A methionine on one of the target's helices marks this site, with two aromatic side chains of the starting nanobody resting against it. The target is a UL30 family ribosomal protein from a Candidatus Aenigmatarchaeota archaeon. Every structure and every effect on binding described here comes from a model's predictions, and none is measured.

Target sequence: MELAVLRVRGRVGVREDVERTMRMLGLHTKHALALVPKSSEIVGMIKKSEDYVTWGEAEEKTLEMLKEKGKGNVYRLAPPRGGFKTLKKRWPKGDLGYRGNDINDLIKRML

Starting nanobody: QVQLVESGGGLVQAGGSLRLSCAASRRIFYPNAMAWFRQAPGKEREFVAKIKWSDGSTTYGDSVKGRFTISRDNAEYLVYLQMDSLKPEDTAVYYCAAIWEFSGGDYTLVHYYWGQGTQVTVSS

Predicted structure:
Amino acid sequence: MELAVLRVRGRVGVREDVERTMRMLGLHTKHALALVPKSSEIVGMIKKSEDYVTWGEAEEKTLEMLKEKGKGNVYRLAPPRGGFKTLKKRWPKGDLGYRGNDINDLIKRML
Amino acid sequence: QVQLVESGGGLVQAGGSLRLSCAASRRIFYPNAMAWFRQAPGKEREFVAKIKWSDGSTTYGDSVKGRFTISRDNAEYLVYLQMDSLKPEDTAVYYCAAIWEFSGGDYTLVHYYWGQGTQVTVSS
């Protein structure tokens, strides 16, 4: 099962080690989405970056929609229709961190 | 989860050829590279060949260089291993692998998805 990891905050004020971790995931800019395999190592990298990303399990339908946007495993998405709730709190009260299958609805709003 | 399925294995005489195939169970599957590994009884798994998805560049293990060719189908995540001039020493279970590489600075993380394997037996 692929994980989808979306960077929701920009580069200002990010500690170097966290920015490096996001760069390793392919998350160079705000609204970048990376498709990555589920493993303990990769989840660790995501959790190190959790103040700047939201993530969850990608459904096959979502993967099909992303395939139409390009090749590879990293995508630059549009801002979400309807915006974010808040980038200061974790899901479900805000938009940061793990949101499980709800990541698919967010991706759809950004296509 | 993605499944990798190898095919084309079998029994062949020394000097002969075989072509192995590897297919992903889903069309939407984005590894950085695909590779073949092999494992003979009582030995560690050995790298055979790798093809990068981005540019098609290939890398080979020393024991197979010049005899084996890895290739891919551009339209699908299908990977082939053409094995020529086979030797009894090539007898092994051959595994297809999908590879994700994550690099930043001097740190690299590699993640593998493995197929079930296909037996290749080379008789003298």

Residues are numbered sequentially along each chain, without an antibody numbering scheme. The methionine is target M24, and its partners are F102 and Y107 in the binder's CDR3. Together with binder W100, L109 and H111, they cover a largely nonpolar surface that includes target V36, P37, E41 and I42. In CDR1, I28 and Y30 lie on a second patch around target L35, L63 and K67, while binder R26 forms a salt bridge with target E2.

## Variant 1: position 104

Replacing G with I at position 104 gives a poorer predicted binder than the starting design, which remains the baseline. This CDR3 glycine only grazes target R20 and M24, yet with isoleucine the model cannot place the nanobody reliably. The loop may depend on glycine's backbone freedom, which a branched side chain restricts.

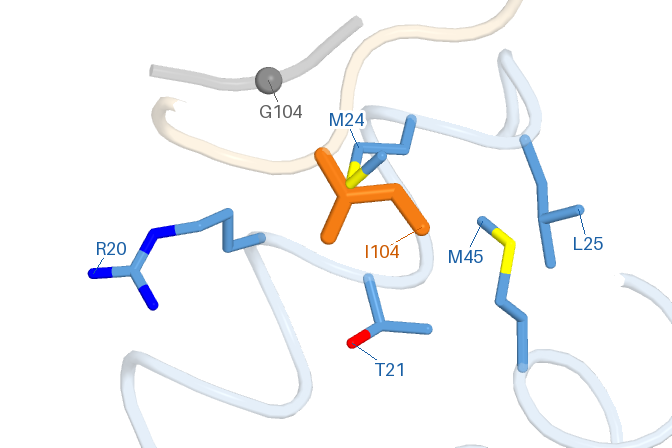
G to I at position 104, overlaid on the earlier pose near target R20 and M24, with the old side chain gray, the new one orange and target residues blue. Each close-up shows one of several predicted models, with close polar atoms joined by dashes; the discussion ignores those that don't recur across predictions.

## Variant 2: positions 101, 102 and 111

With E to R at position 101, F to Y at 102 and H to N at 111, predicted affinity is lower. In the baseline, binder F102 lies against target M24, V36 and I42, binder H111 meets target P37 and I42, and binder E101 has no stable partner. The variant has no dependable pose. A hydroxyl among nonpolar groups could be costly, but the three effects cannot be separated.

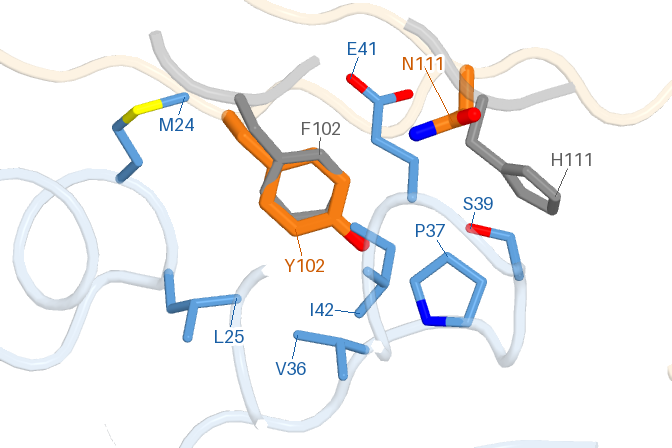
F to Y at position 102 and H to N at 111, with target M24, V36, P37 and I42.

## Variant 3: position 109

L to M at position 109 is computed to be favorable, and this variant becomes the baseline. Leucine rests on target E41, whereas methionine reaches target I42, plausibly a better partner for a flexible nonpolar chain. The gain comes even though binder R26 loses its salt bridge to target E2.

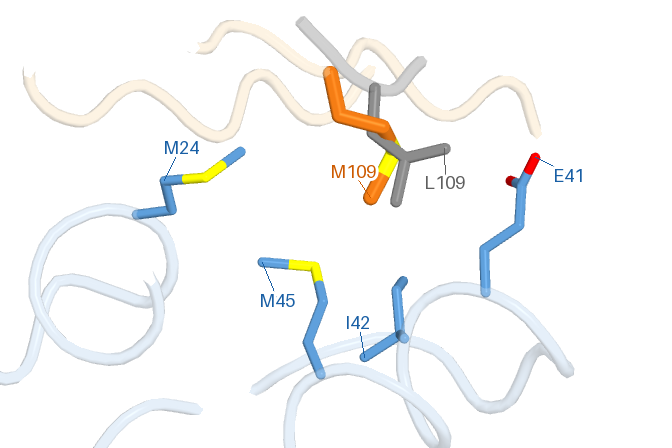
L to M at position 109, beside target M24, E41, I42 and M45.

## Variant 4: position 30

Y to F at position 30 leaves predicted affinity about the same and is not adopted. Tyrosine contacts target K67, G72 and N73. Without the hydroxyl, the ring keeps K67 and trades the loop residues for target L35 and L63, an apparently even exchange. Charge contacts also swap: binder R27 is no longer near target K67, but framework R72 approaches target K71.

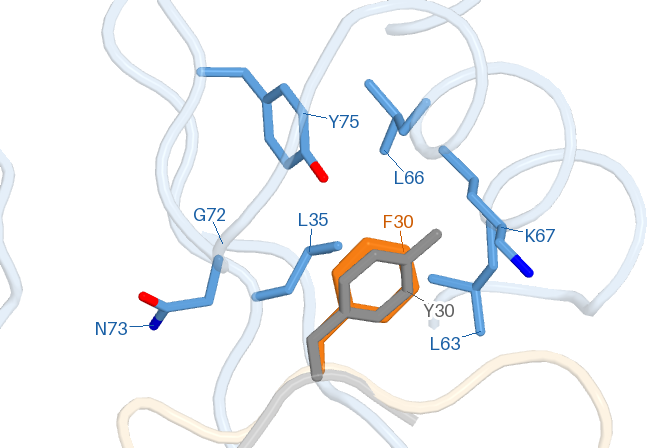
Y to F at position 30, among target L35, L63, K67, G72 and N73.

## Variant 5: positions 28, 30 and 103

Combining I to T at position 28, Y to F at 30 and S to N at 103 improves the modelled interface, and all three enter the baseline. Where isoleucine touched only target L63, threonine hydrogen bonds to target E60 and sits against E60, L63 and E64, a sensible match for a partly acidic helix. Binder F30 again reaches target L35 and L63, while N103, like the serine, only brushes target R23 and M24.

Elsewhere, binder F102 adds target M45, and binder G104 gains a backbone hydrogen bond to target R23. Since F30 alone is neutral, the gain probably needs at least one of the other replacements, with the contacts pointing toward T28.

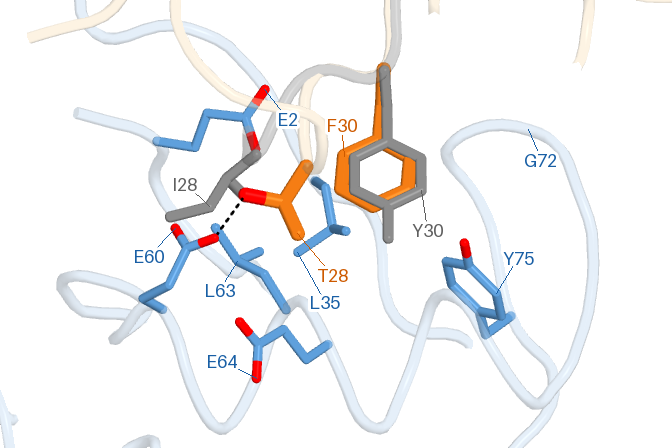
Y to F at position 30 and I to T at 28, with target L35, E60, L63 and E64.

## Variant 6: position 26

After R to K at position 26, the nanobody is about as likely to bind, by the model, and the baseline stands. Arginine now forms a salt bridge with target E60, which the shorter lysine only just reaches. Binder H111 also loses contact with target I42. The even result suggests that this salt bridge contributes little.

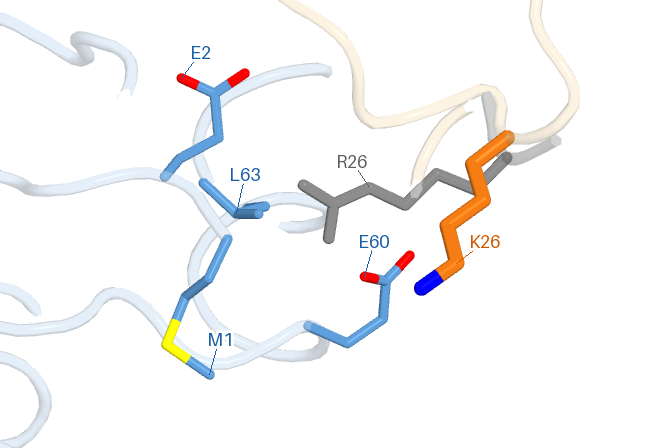
R to K at position 26, near target E2, E60 and L63.

## Variant 7: positions 28, 32, 106 and 109

This variant carries T to N at position 28, N to I at 32, D to T at 106 and M to L at 109. It is a far poorer predicted binder and is dropped. In the baseline, binder T28 hydrogen bonds to target E60 and binder D106 pairs with target R20, while the other two positions make only glancing contacts. Disturbing both polar links may be the cost, but no trustworthy pose emerges to confirm it.

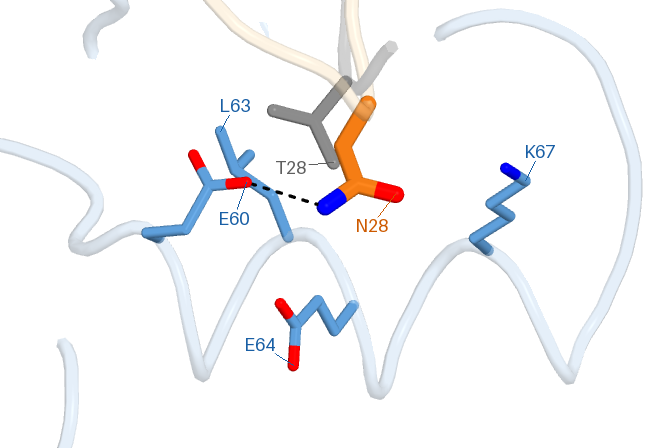
T to N at position 28, facing target E60, L63, E64 and K67.

## Variant 8: positions 26, 29 and 107

With R to Q at position 26, F to H at 29 and Y to R at 107, the modelled interface deteriorates sharply, and the nanobody's placement becomes uncertain. Glutamine lacks the charge that paired with target E60, and arginine puts a charge where a ring covered target M24. Binder F29 had only skimmed target E2. Given variant 6, losing Y107 is a likelier cause than losing the salt bridge, though neither is isolated here.

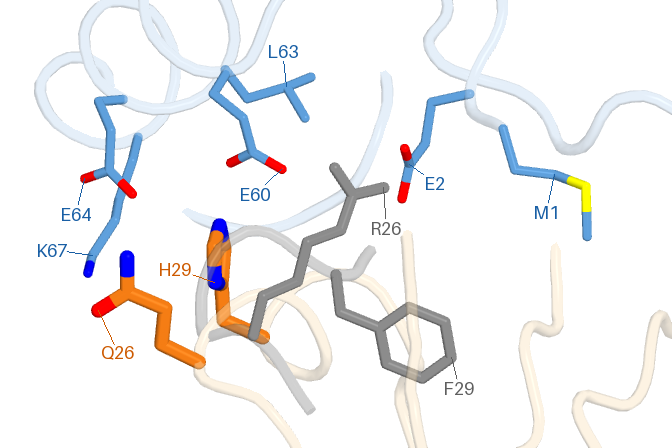
F to H at position 29 and R to Q at 26, with target E2, E60 and K67.

## Variant 9: positions 26, 27, 103 and 104

The replacements are R to Y at position 26, R to W at 27, N to V at 103 and G to V at 104. Predicted affinity is much lower, and the model settles on no clear arrangement. The baseline has polar links from binder R26, R27 and G104 to target E60, K67 and R23 respectively, the last two involving backbone. Aromatic rings in CDR1 and adjacent branched residues in CDR3 may disturb both loops.

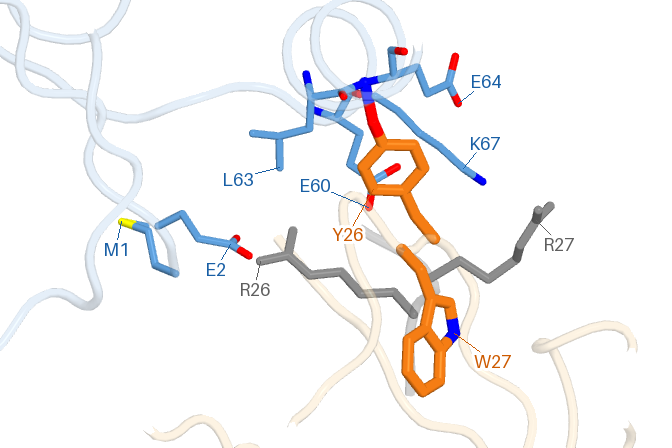
R to Y at position 26 and R to W at 27, near target E60, E64 and K67.

## Variant 10: position 32

On its own, N to R at position 32 makes the nanobody far less likely to bind, by the model. Asparagine has only marginal contact with target N73, and the arginine variant cannot be positioned with confidence. The contacts do not explain so large a loss. A compact polar residue may be needed here for space or loop shape, which would also fit the isoleucine in variant 7.

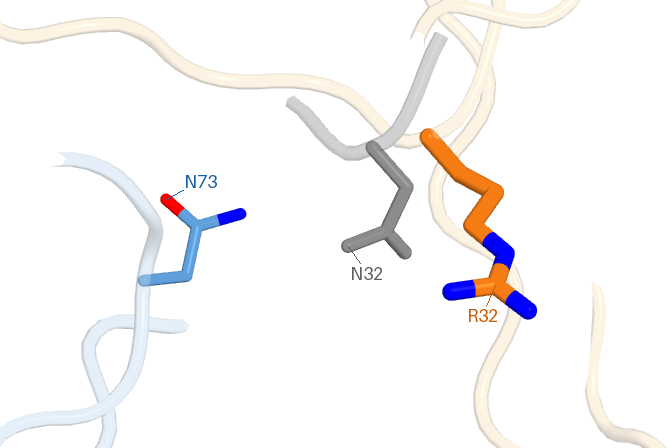
N to R at position 32, beside target N73.

## Variant 11: positions 26, 102 and 103

Together, R to H at position 26, F to W at 102 and N to L at 103 are computed to be strongly unfavorable. Binder F102 normally nestles among target M24, L25, V36, I42 and M45, and tryptophan may be too large for that space. The arginine that paired with target E60 is also gone, and without a reliable pose the blame stays shared.

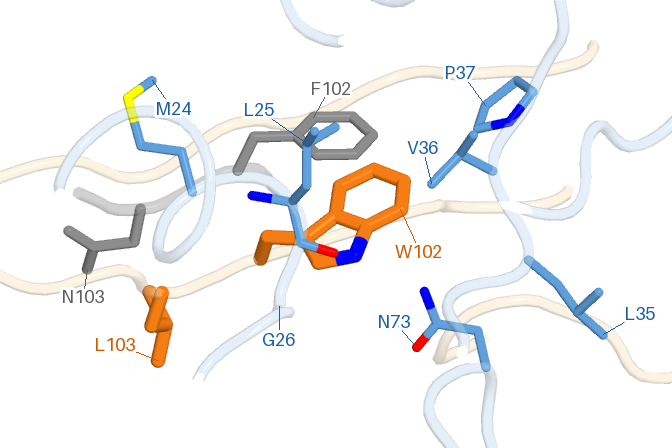
F to W at position 102 and N to L at 103, with target M24, L25, V36 and P37.

## Variant 12: positions 27 and 102 to 104

R to T at position 27, F to S at 102, N to T at 103 and G to R at 104 yield a much poorer predicted binder, with no well-defined complex. Serine is small and polar, so it probably cannot fill the hydrophobic space around target M24 and I42. The residues that made backbone hydrogen bonds with target K67 and R23 change as well.

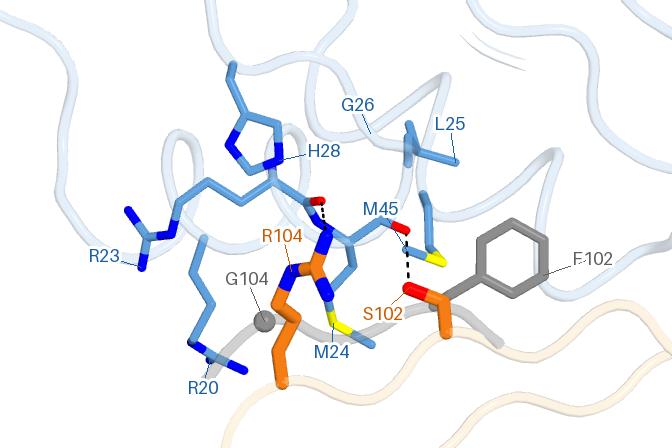
F to S at position 102 and G to R at 104, near target R20, R23, M24 and M45.

## Variant 13: positions 28, 103, 109 and 111

Here T to I at position 28, N to S at 103 and M to L at 109 accompany H to Y at 111, and predicted affinity falls steeply. The first three restore starting residues, removing the hydroxyl that bonded to target E60. Tyrosine may also crowd target P37 and I42, where histidine sat, but the variant's geometry is too uncertain to tell.

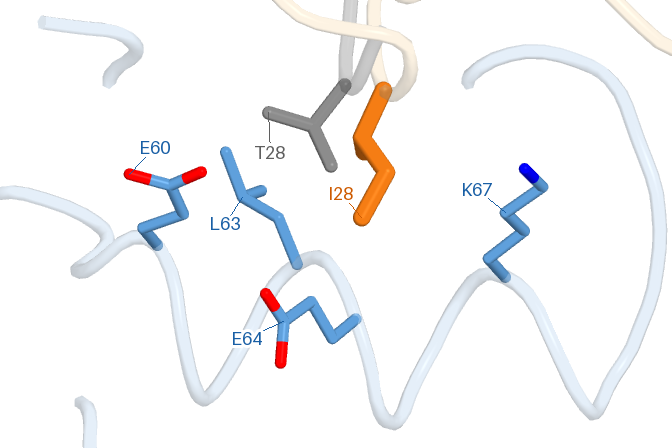
T to I at position 28, with target E60, L63, E64 and K67.

## Variant 14: positions 32, 104 and 106

With N to K at position 32, G to D at 104 and D to S at 106, binding is far less likely, by the model, and no convincing pose is found. Serine cannot replace the salt bridge from binder D106 to target R20. The other two positions, which lay by target N73 and R23, have each proved sensitive to a single replacement, so any of the three could contribute.

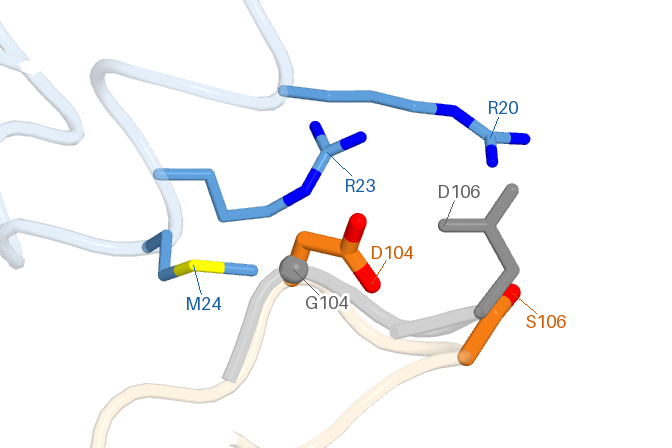
G to D at position 104 and D to S at 106, beside target R20, R23 and M24.

## Variant 15: position 109

M to R at position 109 is computed to be highly unfavorable. In the baseline, methionine lightly touches target M24, E41, I42 and M45. Arginine lies against M24 and E41 and forms a salt bridge with the latter, so the new contacts alone do not explain the loss. Holding a charge beside this mostly nonpolar surface may cost more than the ion pair returns.

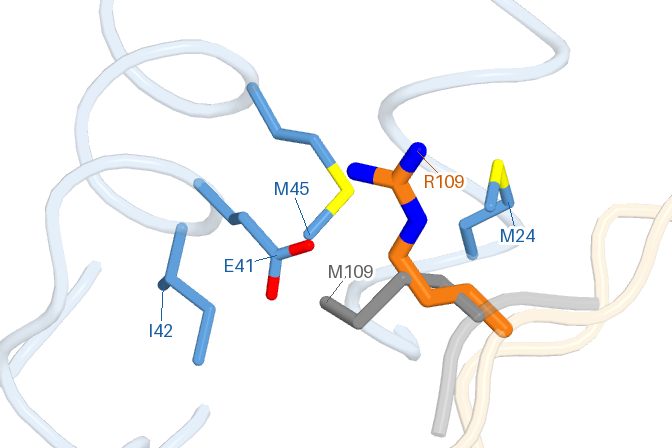
M to R at position 109, among target M24, E41, I42 and M45.

## Variant 16: positions 27, 30, 102 and 109

Under R to K at position 27, F to S at 30, F to V at 102 and M to P at 109, the modelled interface deteriorates, leaving variant 5 as the baseline. Binder S30 hydrogen bonds to target K67 and the backbone of G72, but gives up the ring's packing on target L35 and L63. Binder V102 retains only target M24, and K27 and P109 have no lasting contacts.

The pose shifts, so that binder W100 gains target V36 while the salt bridge to target E60 and the backbone bond to target R23 disappear. The new hydrogen bonds apparently do not make up for these losses.

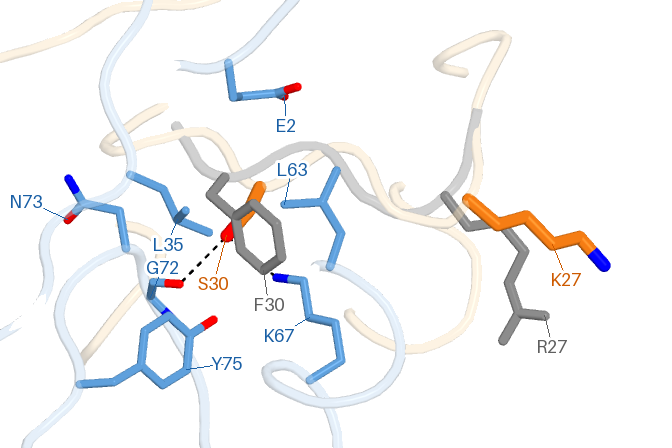
F to S at position 30 and R to K at 27, with target L35, L63, K67 and G72.

## Variant 17: positions 26, 52, 53 and 108

This variant carries R to K at position 26, K to R at 52, W to Q at 53 and T to V at 108. It is a far better predicted binder and becomes the baseline. Binder K26 keeps the salt bridge to target E60, and binder F29 gains a backbone hydrogen bond to target K67. In CDR2, Q53 grazes target K71 and G72, where tryptophan had no consistent contact. Positions 52 and 108 have no stable target partner before or after.

These modest changes hardly explain the size of the gain. K26 alone is neutral, so the other replacements may act indirectly, perhaps through loop shape, but none can be singled out.

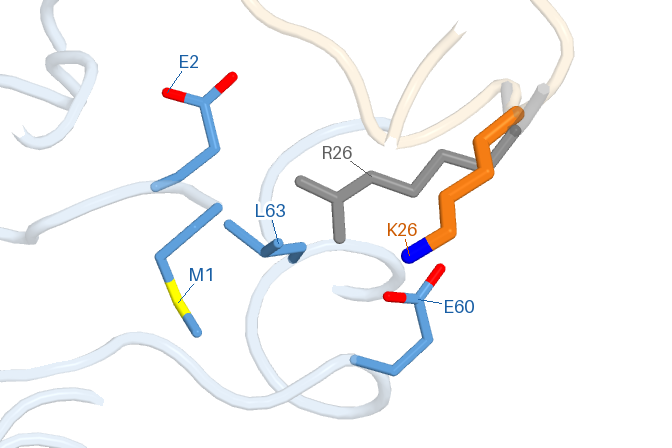
R to K at position 26, with target E2, E60 and L63.

## Variant 18: positions 28, 29, 54 and 104

After T to V at position 28, F to I at 29, S to N at 54 and G to D at 104, predicted affinity is much lower, and the baseline is kept. Valine resembles threonine in shape but cannot make its hydrogen bond to target E60. Binder I29 loses the backbone bond to target K67, N54 loses a faint contact with target K71 and G72, and binder R27 takes over the E60 salt bridge from K26.

Binder D104 keeps the backbone bond to target R23, pairs with target R20 and rests on target M24, but binder Y107 leaves that methionine. As in variant 15, an added salt bridge does not ensure a better prediction.

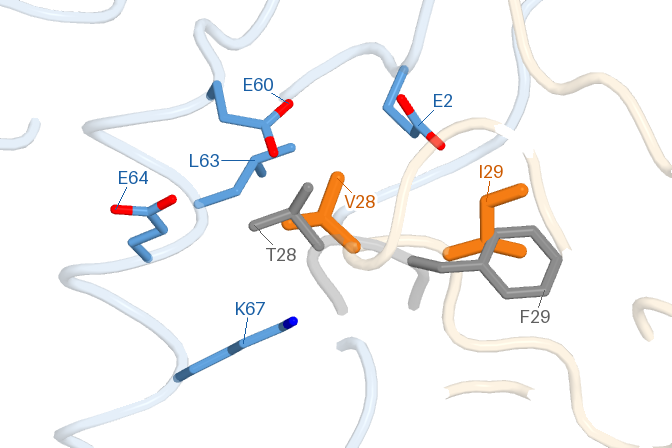
T to V at position 28 and F to I at 29, near target E2, E60, L63 and K67.

## What the predictions favor

The best design is variant 17, a far better predicted binder than the start, with a confidently modelled interface. It carries M109 from variant 3, T28, F30 and N103 from variant 5, and its own K26, R52, Q53 and V108.

Final sequence: QVQLVESGGGLVQAGGSLRLSCAASKRTFFPNAMAWFRQAPGKEREFVAKIRQSDGSTTYGDSVKGRFTISRDNAEYLVYLQMDSLKPEDTAVYYCAAIWEFNGGDYVMVHYYWGQGTQVTVSS

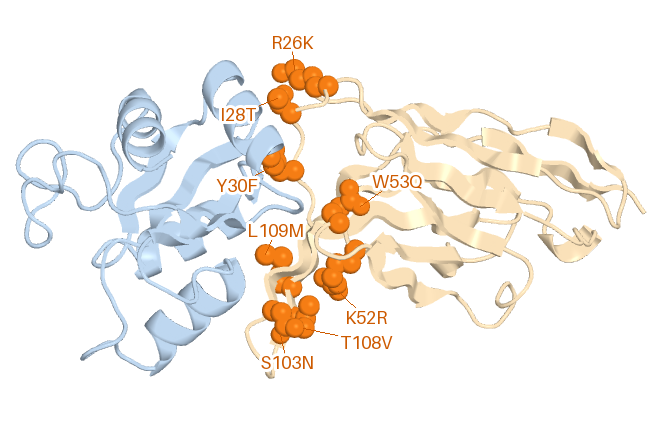
The final complex, with the target pale blue, the binder pale orange and side chains that differ from the start as orange spheres.

The predictions favor an aromatic ring on each of two hydrophobic patches. Binder F102 sits among target M24, L25, V36, I42 and M45, supported by Y107 on target M24 and by W100 and H111 on target P37. Every variant that replaces F102 fares worse, though always alongside other replacements. Binder F30 covers the patch around target L35, L63, L66 and Y75, and tyrosine does about as well in the one direct comparison.

Around these rings, the model favors a small hydrogen bond donor at binder position 28, facing target E60, and loops that preserve the backbone bonds from binder R27 and F29 to target K67 and from binder G104 to target R23. Either lysine or arginine serves at position 26. R52, Q53 and V108 are best kept together with K26, since their separate effects are unknown.

Single replacements give the firmest guidance, favoring asparagine at binder position 32, glycine at 104 and methionine at 109. The predictions argue against a long cation at 32 or 109, a bulky branched residue at 104, and salt bridges gained at the expense of nonpolar cover around target M24.